# A nanobody against a putative DsbA family isomerase

The target was a putative DsbA family dithiol-disulfide isomerase from Actinomycetota.

Target sequence: MKIEIWSDIACPWCYIGLSRFQQALDGFEHRDQVTVQLRSFQLDPTLPESYEGSEAEYLASSKGLDLGRASAMISQVAAVGAADGLPFDFDALSVANSRRAHRLLHLAQRQDPSGATTWALKKALFTAHFAEGRSIWDESVLRDLAASVGLTELGDLDSDQVDAEVEADIVQAGRLGIHAVPTFVFADKYGVSGAQPVEAFAEAIEQVWHELNPTPLITLATGSDNPSCGIDGC

Starting nanobody, numbered sequentially along the chain: QVQLVETGGGLVQPGGSLRLSCTASGFILIPIEMTWYRQAPGKQRELVAVISLLSGETNYTDSVRGRFTISRDNTKNMVYLQMNSLKPEDTAVYYCNVRDSNSWGQGTQVTVSS

The two are predicted to dock like this:
Amino acid sequence: MKIEIWSDIACPWCYIGLSRFQQALDGFEHRDQVTVQLRSFQLDPTLPESYEGSEAEYLASSKGLDLGRASAMISQVAAVGAADGLPFDFDALSVANSRRAHRLLHLAQRQDPSGATTWALKKALFTAHFAEGRSIWDESVLRDLAASVGLTELGDLDSDQVDAEVEADIVQAGRLGIHAVPTFVFADKYGVSGAQPVEAFAEAIEQVWHELNPTPLITLATGSDNPSCGIDGC
Amino acid sequence: QVQLVETGGGLVQPGGSLRLSCTASGFILIPIEMTWYRQAPGKQRELVAVISLLSGETNYTDSVRGRFTISRDNTKNMVYLQMNSLKPEDTAVYYCNVRDSNSWGQGTQVTVSS
């Protein structure tokens, strides 16, 4: 069963949502037959390499909100994260363009087609960005995170060829009408939007799996099933 | 399990209108694509209209283009088929389905008759 996830490292609901999805998938009986593919998306492709200002100031400016409202939104998301055991440090957070981090994820996918390394790198990127105040544009940060998940020989992070792969994912999101992240696409048939509860993700995984792998019909006319009667007795 | 339920059929005079509804019952799964089909007595099931539930892009078979409109309500997880200027040849059982599904609902009967 294939599950594609459009997400952005800059998105706090992606950090929460992918953690919840992972918990649901880890509890799934047939998880070894599920392929997860991370797809790139950028909430703000126009961000500079480094933004001068806090996350709250950025949100206020970009969404046309006052700073108090932006700060309240940040506090709410951090509270949800804390309840899930996911740390946020929005005071230390460095606002930066996520494009180079997405290119790194594509390089990871090329080196390990199973997607296990890419998934581990995505988690490391979220932690570095949301919890550790590290810049997701900074090349030394990105190479350190790659090394921490066992990636070697990354090549050029700014390669036009790798950037085209990032762009292709974003174009595909547009064709599918994906305007918000995280978005989960199951088996090219069903979408799930947002950071759903773990139990909701678990139920969605089971429901699509069952549709793709139906239980064979039991033939009641066979004499091999004997819950009710033997040949001479009922 | 995801169940597809068609409603809104009925008897209508030529030139009349009906609105059909399709609901995917019961969960957070949103079909990427919903398709309306119809089957007249003694004929094969034919495609009528398609909507992408993520993008809202639509397409129609030529015989209904300009008369029928497929639409969605994301807040209710519902897809509609607005049928205007109905003709006797539109008489059929109408079905909605998802991409590559082998499972069909009961459908809803549309009868266009004087």

All structures and outcomes described here were computed by a model, and none was measured experimentally.

## 1. L29->R/L54->F

In the binder's CDR1, L29 lay against target Y190, A204, Q207 and V208, while L54 in CDR2 met target L176 and G177. Think of L29->R/L54->F as a large downgrade to predicted binding.

The mutant could not be placed reliably on the target. A charged arginine probably suited the largely nonpolar site poorly, although the paired mutations left the cause uncertain.

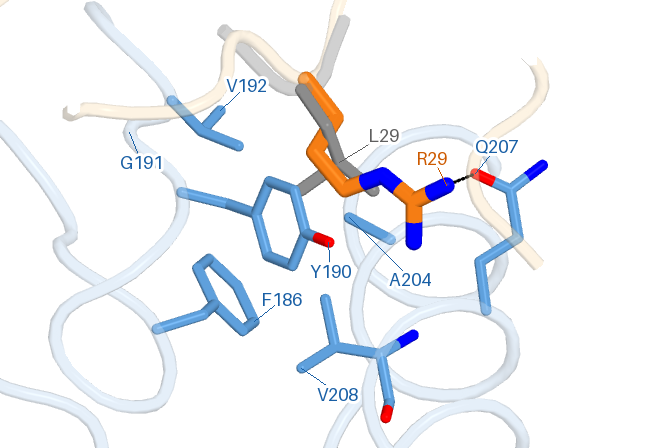
L29->R is shown near target Y190, A204, Q207 and V208, with the old side chain gray, the new one orange and target residues blue. Here and below, any dashes link polar atoms that lie close in one sampled model; only those that persist from model to model count as bonds in the text.

## 2. P31->M

P31 in the binder's CDR1 rested on target Y190. Judged against the parent sequence, the P31->M mutant's modelled hold was far looser.

No dependable binding arrangement emerged. Proline restricts the backbone, and a flexible methionine may have failed to preserve the loop's shape.

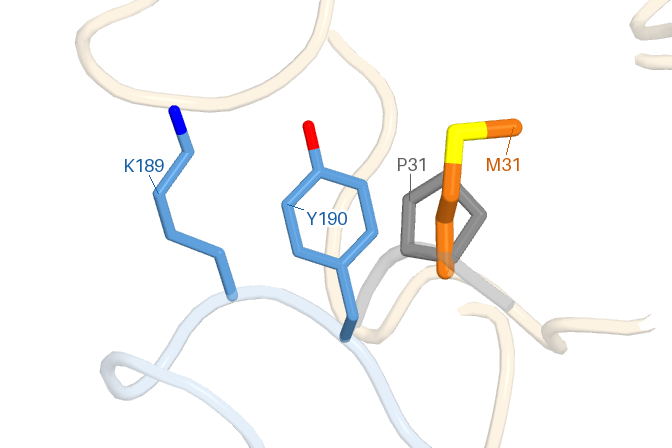
P31->M is shown with target K189 and Y190.

## 3. R99->Y/D100->F

In the binder's CDR3, R99 grazed target D188 and K189, and D100 grazed K189. In the predictions, R99->Y/D100->F appeared to compromise binding severely.

The mutant's position on the target was uncertain. The old side chains offered charges complementary to this target loop, which two aromatic rings could not supply, though a change in CDR3 shape was also possible.

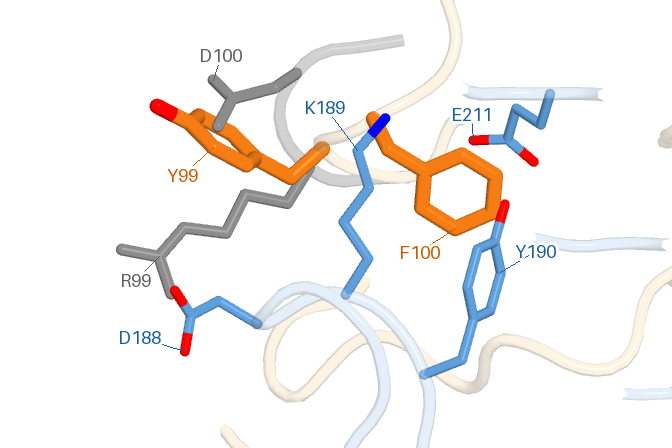
R99->Y/D100->F is overlaid on the parent's pose beside target D188, K189, Y190 and E211.

## 4. L29->W/P31->V

Binder L29 and P31 both touched target Y190, with L29 also reaching the helix bearing A204, Q207 and V208. In this binder, L29->W/P31->V greatly reduced predicted binding.

The model found no trustworthy complex. Tryptophan may have crowded the space between strand and helix, valine may have loosened the loop, or both.

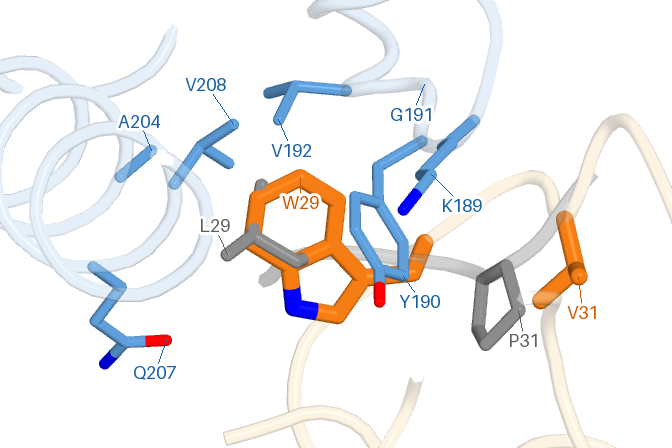
L29->W/P31->V is shown with target Y190, V192, A204, Q207 and V208.

## 5. F27->S/I32->L

In CDR1, binder F27 leaned on target A200 and E203. Binder I32 contacted target V185, K189 and Y190 and shared a backbone hydrogen bond with K189. Think of F27->S/I32->L as an upgrade to predicted binding. This mutant became the parent sequence.

S27 formed a hydrogen bond to target Q207. L32 kept the backbone bond and lay against D188, K189 and Y190, while binder L29 gained contact with target F186. The new polar link, the adjusted packing or both could have accounted for the gain.

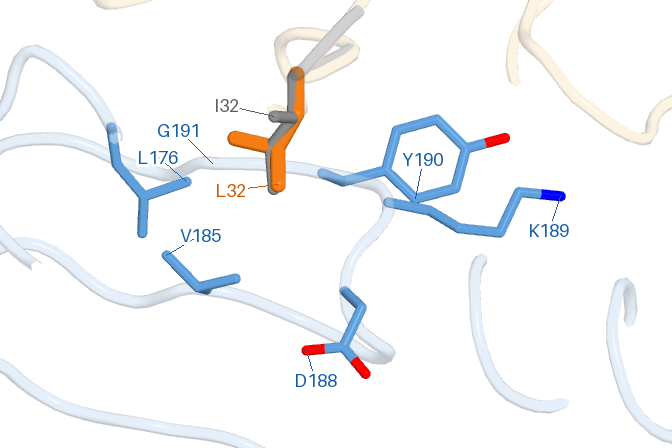
I32->L is shown with target V185, D188, K189 and Y190.

## 6. L54->Y

Binder L54 sat against target L176 and G177, where a helix gave way to a loop. Judged against the parent sequence, the L54->Y mutant's computed hold was about as firm, and the mutation was not kept.

Y54 retained G177 and traded the L176 contact for a hydrogen bond to target S193. The gain and loss may have offset each other.

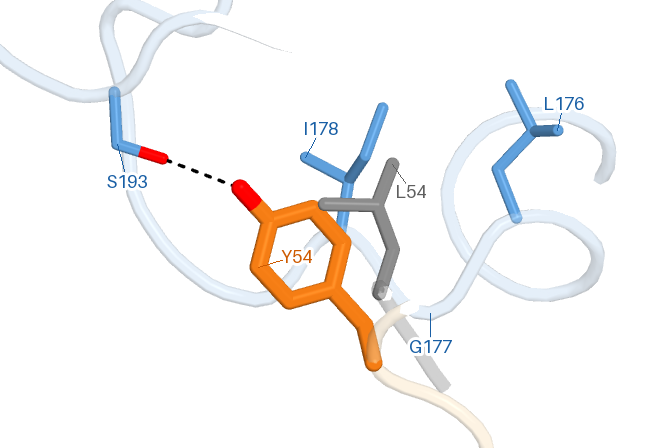
L54->Y is shown with target L176, G177, I178 and S193.

## 7. L29->M/S55->D

Binder L29 nestled among target F186, Y190, A204, Q207 and V208, while S55 in CDR2 skimmed target R175, L176 and G177. In the predictions, L29->M/S55->D appeared to compromise binding.

M29 exchanged F186 for V192, and D55 only brushed R175. Binder S27 lost its bond to Q207, and binder I28 lost contact with A204. Methionine may have shifted the seating of CDR1, but the aspartate could also have contributed.

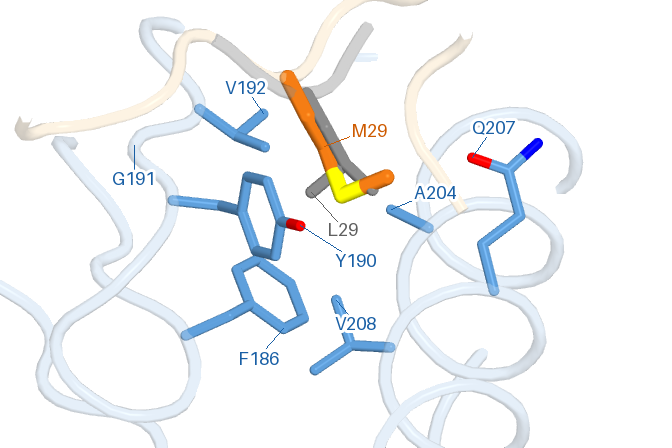
L29->M is shown with target F186, Y190, V192, A204, Q207 and V208.

## 8. L29->W/S55->W

Binder L29 occupied the site between the target's Y190 strand and A204 helix, whereas S55 made only glancing contact around target L176. In this binder, L29->W/S55->W sharply reduced expected binding.

No reliable placement was found. Both mutants containing W29 behaved this way, suggesting that its ring was too bulky, although neither tested it alone.

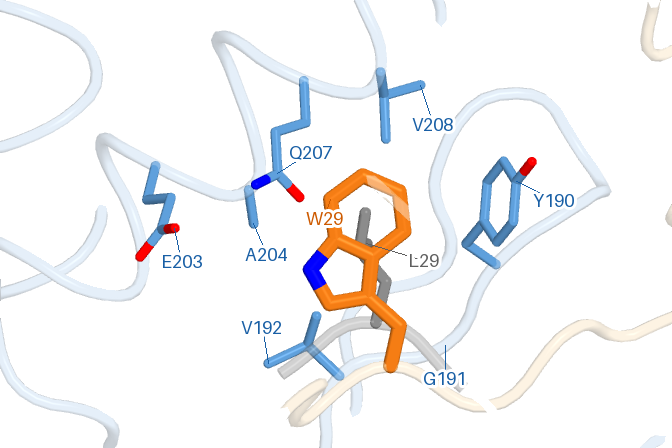
L29->W is shown with target Y190, V192, A204, Q207 and V208.

## 9. L53->G

L53 in the binder's CDR2 had no consistent contact with the target. Think of L53->G as an upgrade to modelled binding. It was carried into the parent sequence.

G53 only grazed target L176, but neighbouring binder L54 replaced its packing against L176 with a hydrogen bond between their backbones. Glycine's conformational freedom probably allowed the loop to adopt the geometry this bond required.

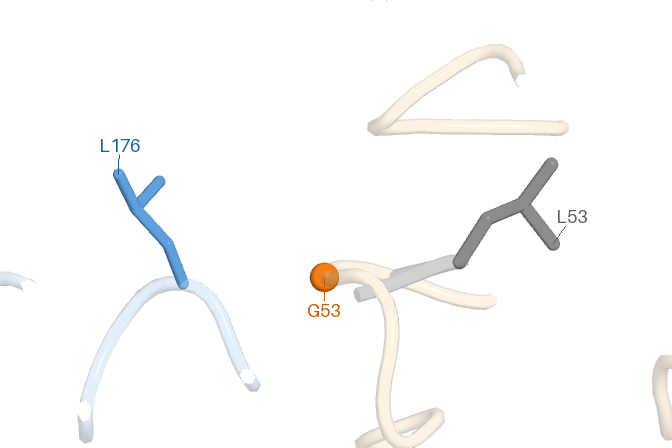
L53->G is shown near target L176, with the old binder overlaid on the new pose.

## 10. M34->V

M34 in the binder's CDR1 made no lasting contact with the target. Judged against the parent sequence, the M34->V mutant's predicted hold was firmer, and it became the new parent.

V34 also lacked steady target contact, so contacts did not explain the gain. Valine favors strand conformations and may have steadied the base of the loop.

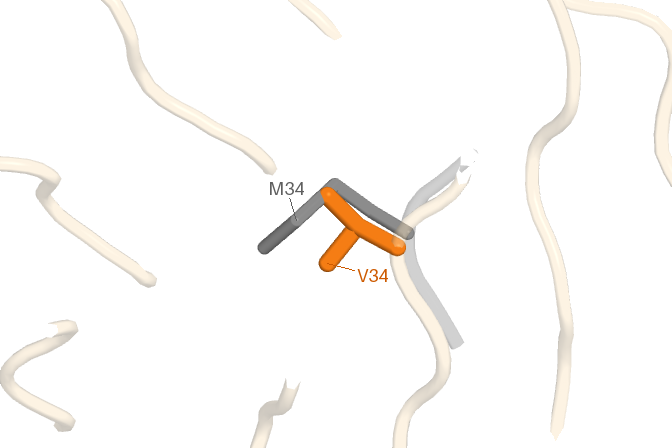
M34->V is shown with no target residue close enough to be drawn.

## 11. L54->V

Binder L54 now shared a backbone hydrogen bond with target L176 and rested against G177. In the predictions, L54->V appeared to compromise binding.

V54 preserved both interactions, leaving no obvious cause. Its shorter side chain, branched close to the backbone, may have fitted this loop less comfortably.

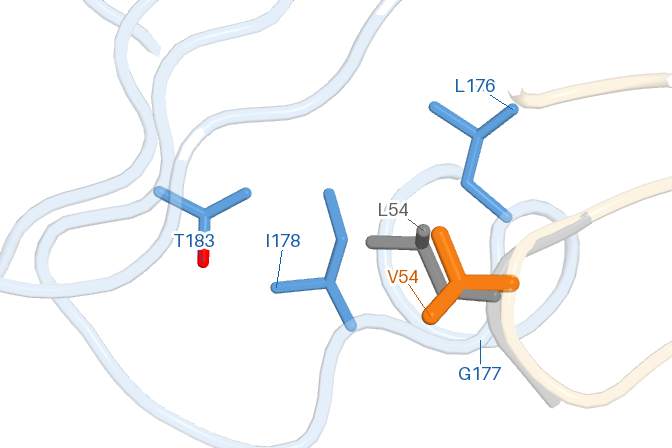
L54->V is shown with target L176, G177, I178 and T183.

## 12. I28->V

I28 in the binder's CDR1 contacted target V192, Q196, A200 and A204. In this binder, I28->V did not appreciably alter predicted binding, and the parent sequence was retained.

V28 lost A204 but kept the other contacts. The smaller hydrophobic side chain apparently covered enough of the patch.

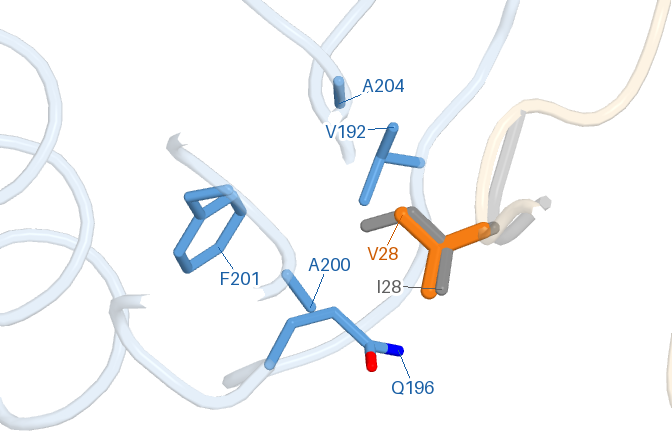
I28->V is shown with target V192, Q196, A200, F201 and A204.

## 13. L32->D

Binder L32 lay against target K189 and Y190, its backbone hydrogen-bonded to that of K189. Think of L32->D as a large downgrade to computed binding.

D32 kept its interactions with K189 but lost Y190. Binder S27 and L29 also parted from target Q207 and F186, respectively. A short, charged side chain probably could not replace leucine's nonpolar packing, and the disturbance seemed to spread along CDR1.

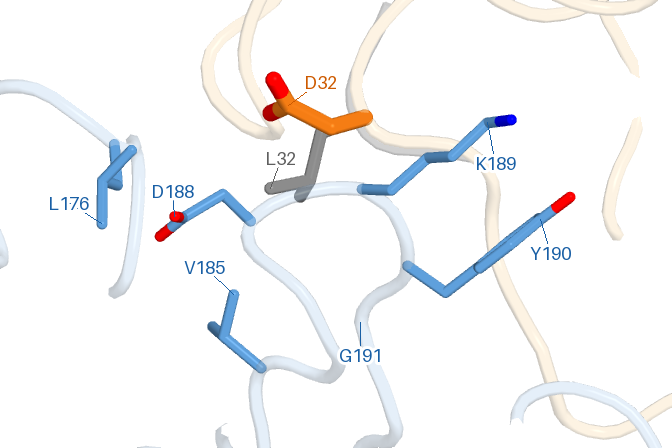
L32->D is shown with target V185, D188, K189 and Y190.

## 14. P31->K

The ring of binder P31 still sat against target Y190. Judged against the parent sequence, the P31->K mutant's predicted hold was far looser.

K31 also touched Y190, so contact alone did not explain the loss. Together with the methionine result, this suggested that proline's rigid shape mattered.

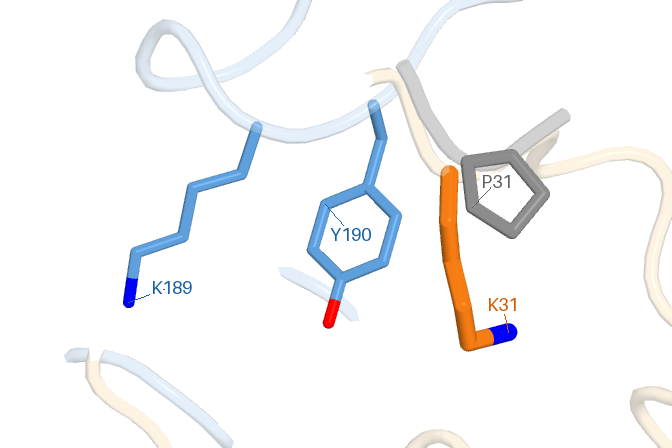
P31->K is shown with target K189 and Y190.

## 15. L54->F

Binder L54 met target G177 and made its backbone bond to L176. In the predictions, L54->F appeared to be neutral, and it was not adopted.

F54 kept the bond and spread across target L176, G177, I178, T183, V185 and G191. Binder L32 gained target V185, but binder L29 lost F186. Broader contact at CDR2 may have been offset by poorer seating of L29.

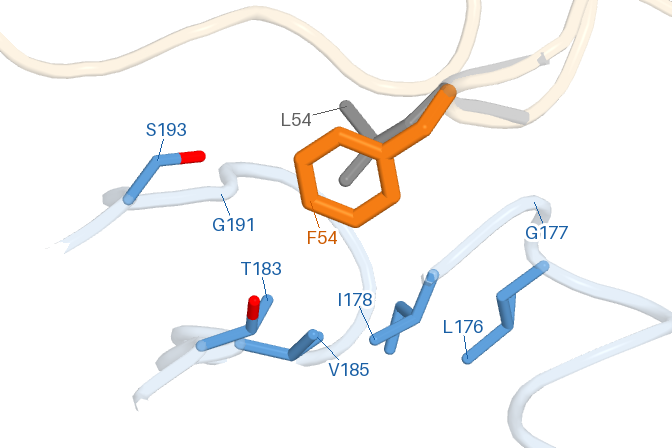
L54->F is shown with target L176, G177, I178, T183, V185 and G191.

## 16. L32->A/S55->A

Binder L32 contacted target K189 and Y190, and S55 now rested on target G177. In this binder, L32->A/S55->A greatly reduced predicted binding.

A32 kept the backbone bond to K189 but lost Y190, while A55 gained packing and a backbone bond with L176. Binder S27, L29 and L54 lost their links to target Q207, F186 and G177, respectively. The resemblance to L32->D pointed to the missing leucine, though a contribution from A55 could not be excluded.

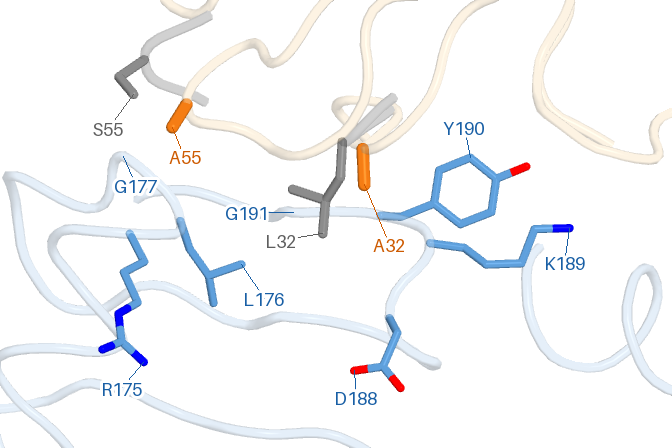
L32->A/S55->A is shown with target L176, G177, K189 and Y190.

## The resulting design and the target's preferences

The best design carried F27->S/I32->L/M34->V/L53->G. It was predicted to bind far better than the starting nanobody, with a confidently modelled interface.

Final sequence: QVQLVETGGGLVQPGGSLRLSCTASGSILIPLEVTWYRQAPGKQRELVAVISGLSGETNYTDSVRGRFTISRDNTKNMVYLQMNSLKPEDTAVYYCNVRDSNSWGQGTQVTVSS

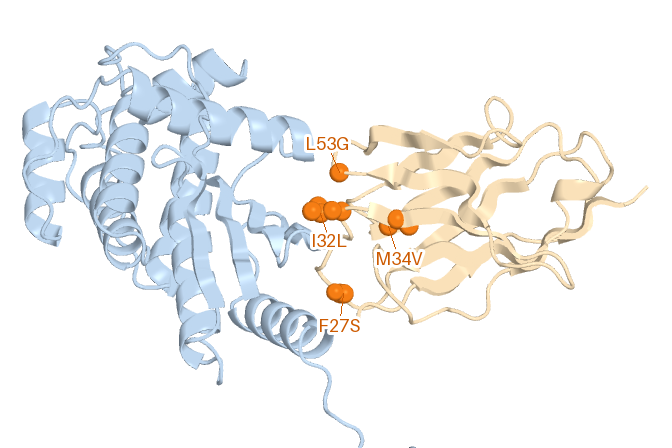
The whole final complex is shown with the target pale blue, the binder pale orange and the side chains that differ from the start as orange spheres.

The predictions favored an interface carried by CDR1, with the backbones of binder I30 and L32 bonded to the target strand at G191 and K189. Around these bonds they favored leucine at 29 between strand and helix, and proline at 31 and leucine at 32 against target Y190. Isoleucine or valine served at 28. Serine at 27 supplied a bond to target Q207, though its benefit was never separated from that of L32.

In CDR2, the predictions favored glycine at 53 and a backbone bond from 54 to target L176. Leucine or an aromatic residue suited 54, whereas valine did less well. Valine was favored at 34, away from the interface, as was keeping binder R99 and D100 near target D188 and K189.

The changes to avoid, by these predictions, were replacing P31 and placing a short or charged side chain at 32. On the weaker evidence of paired mutations, replacing L29 and making both 99 and 100 aromatic were also disfavored.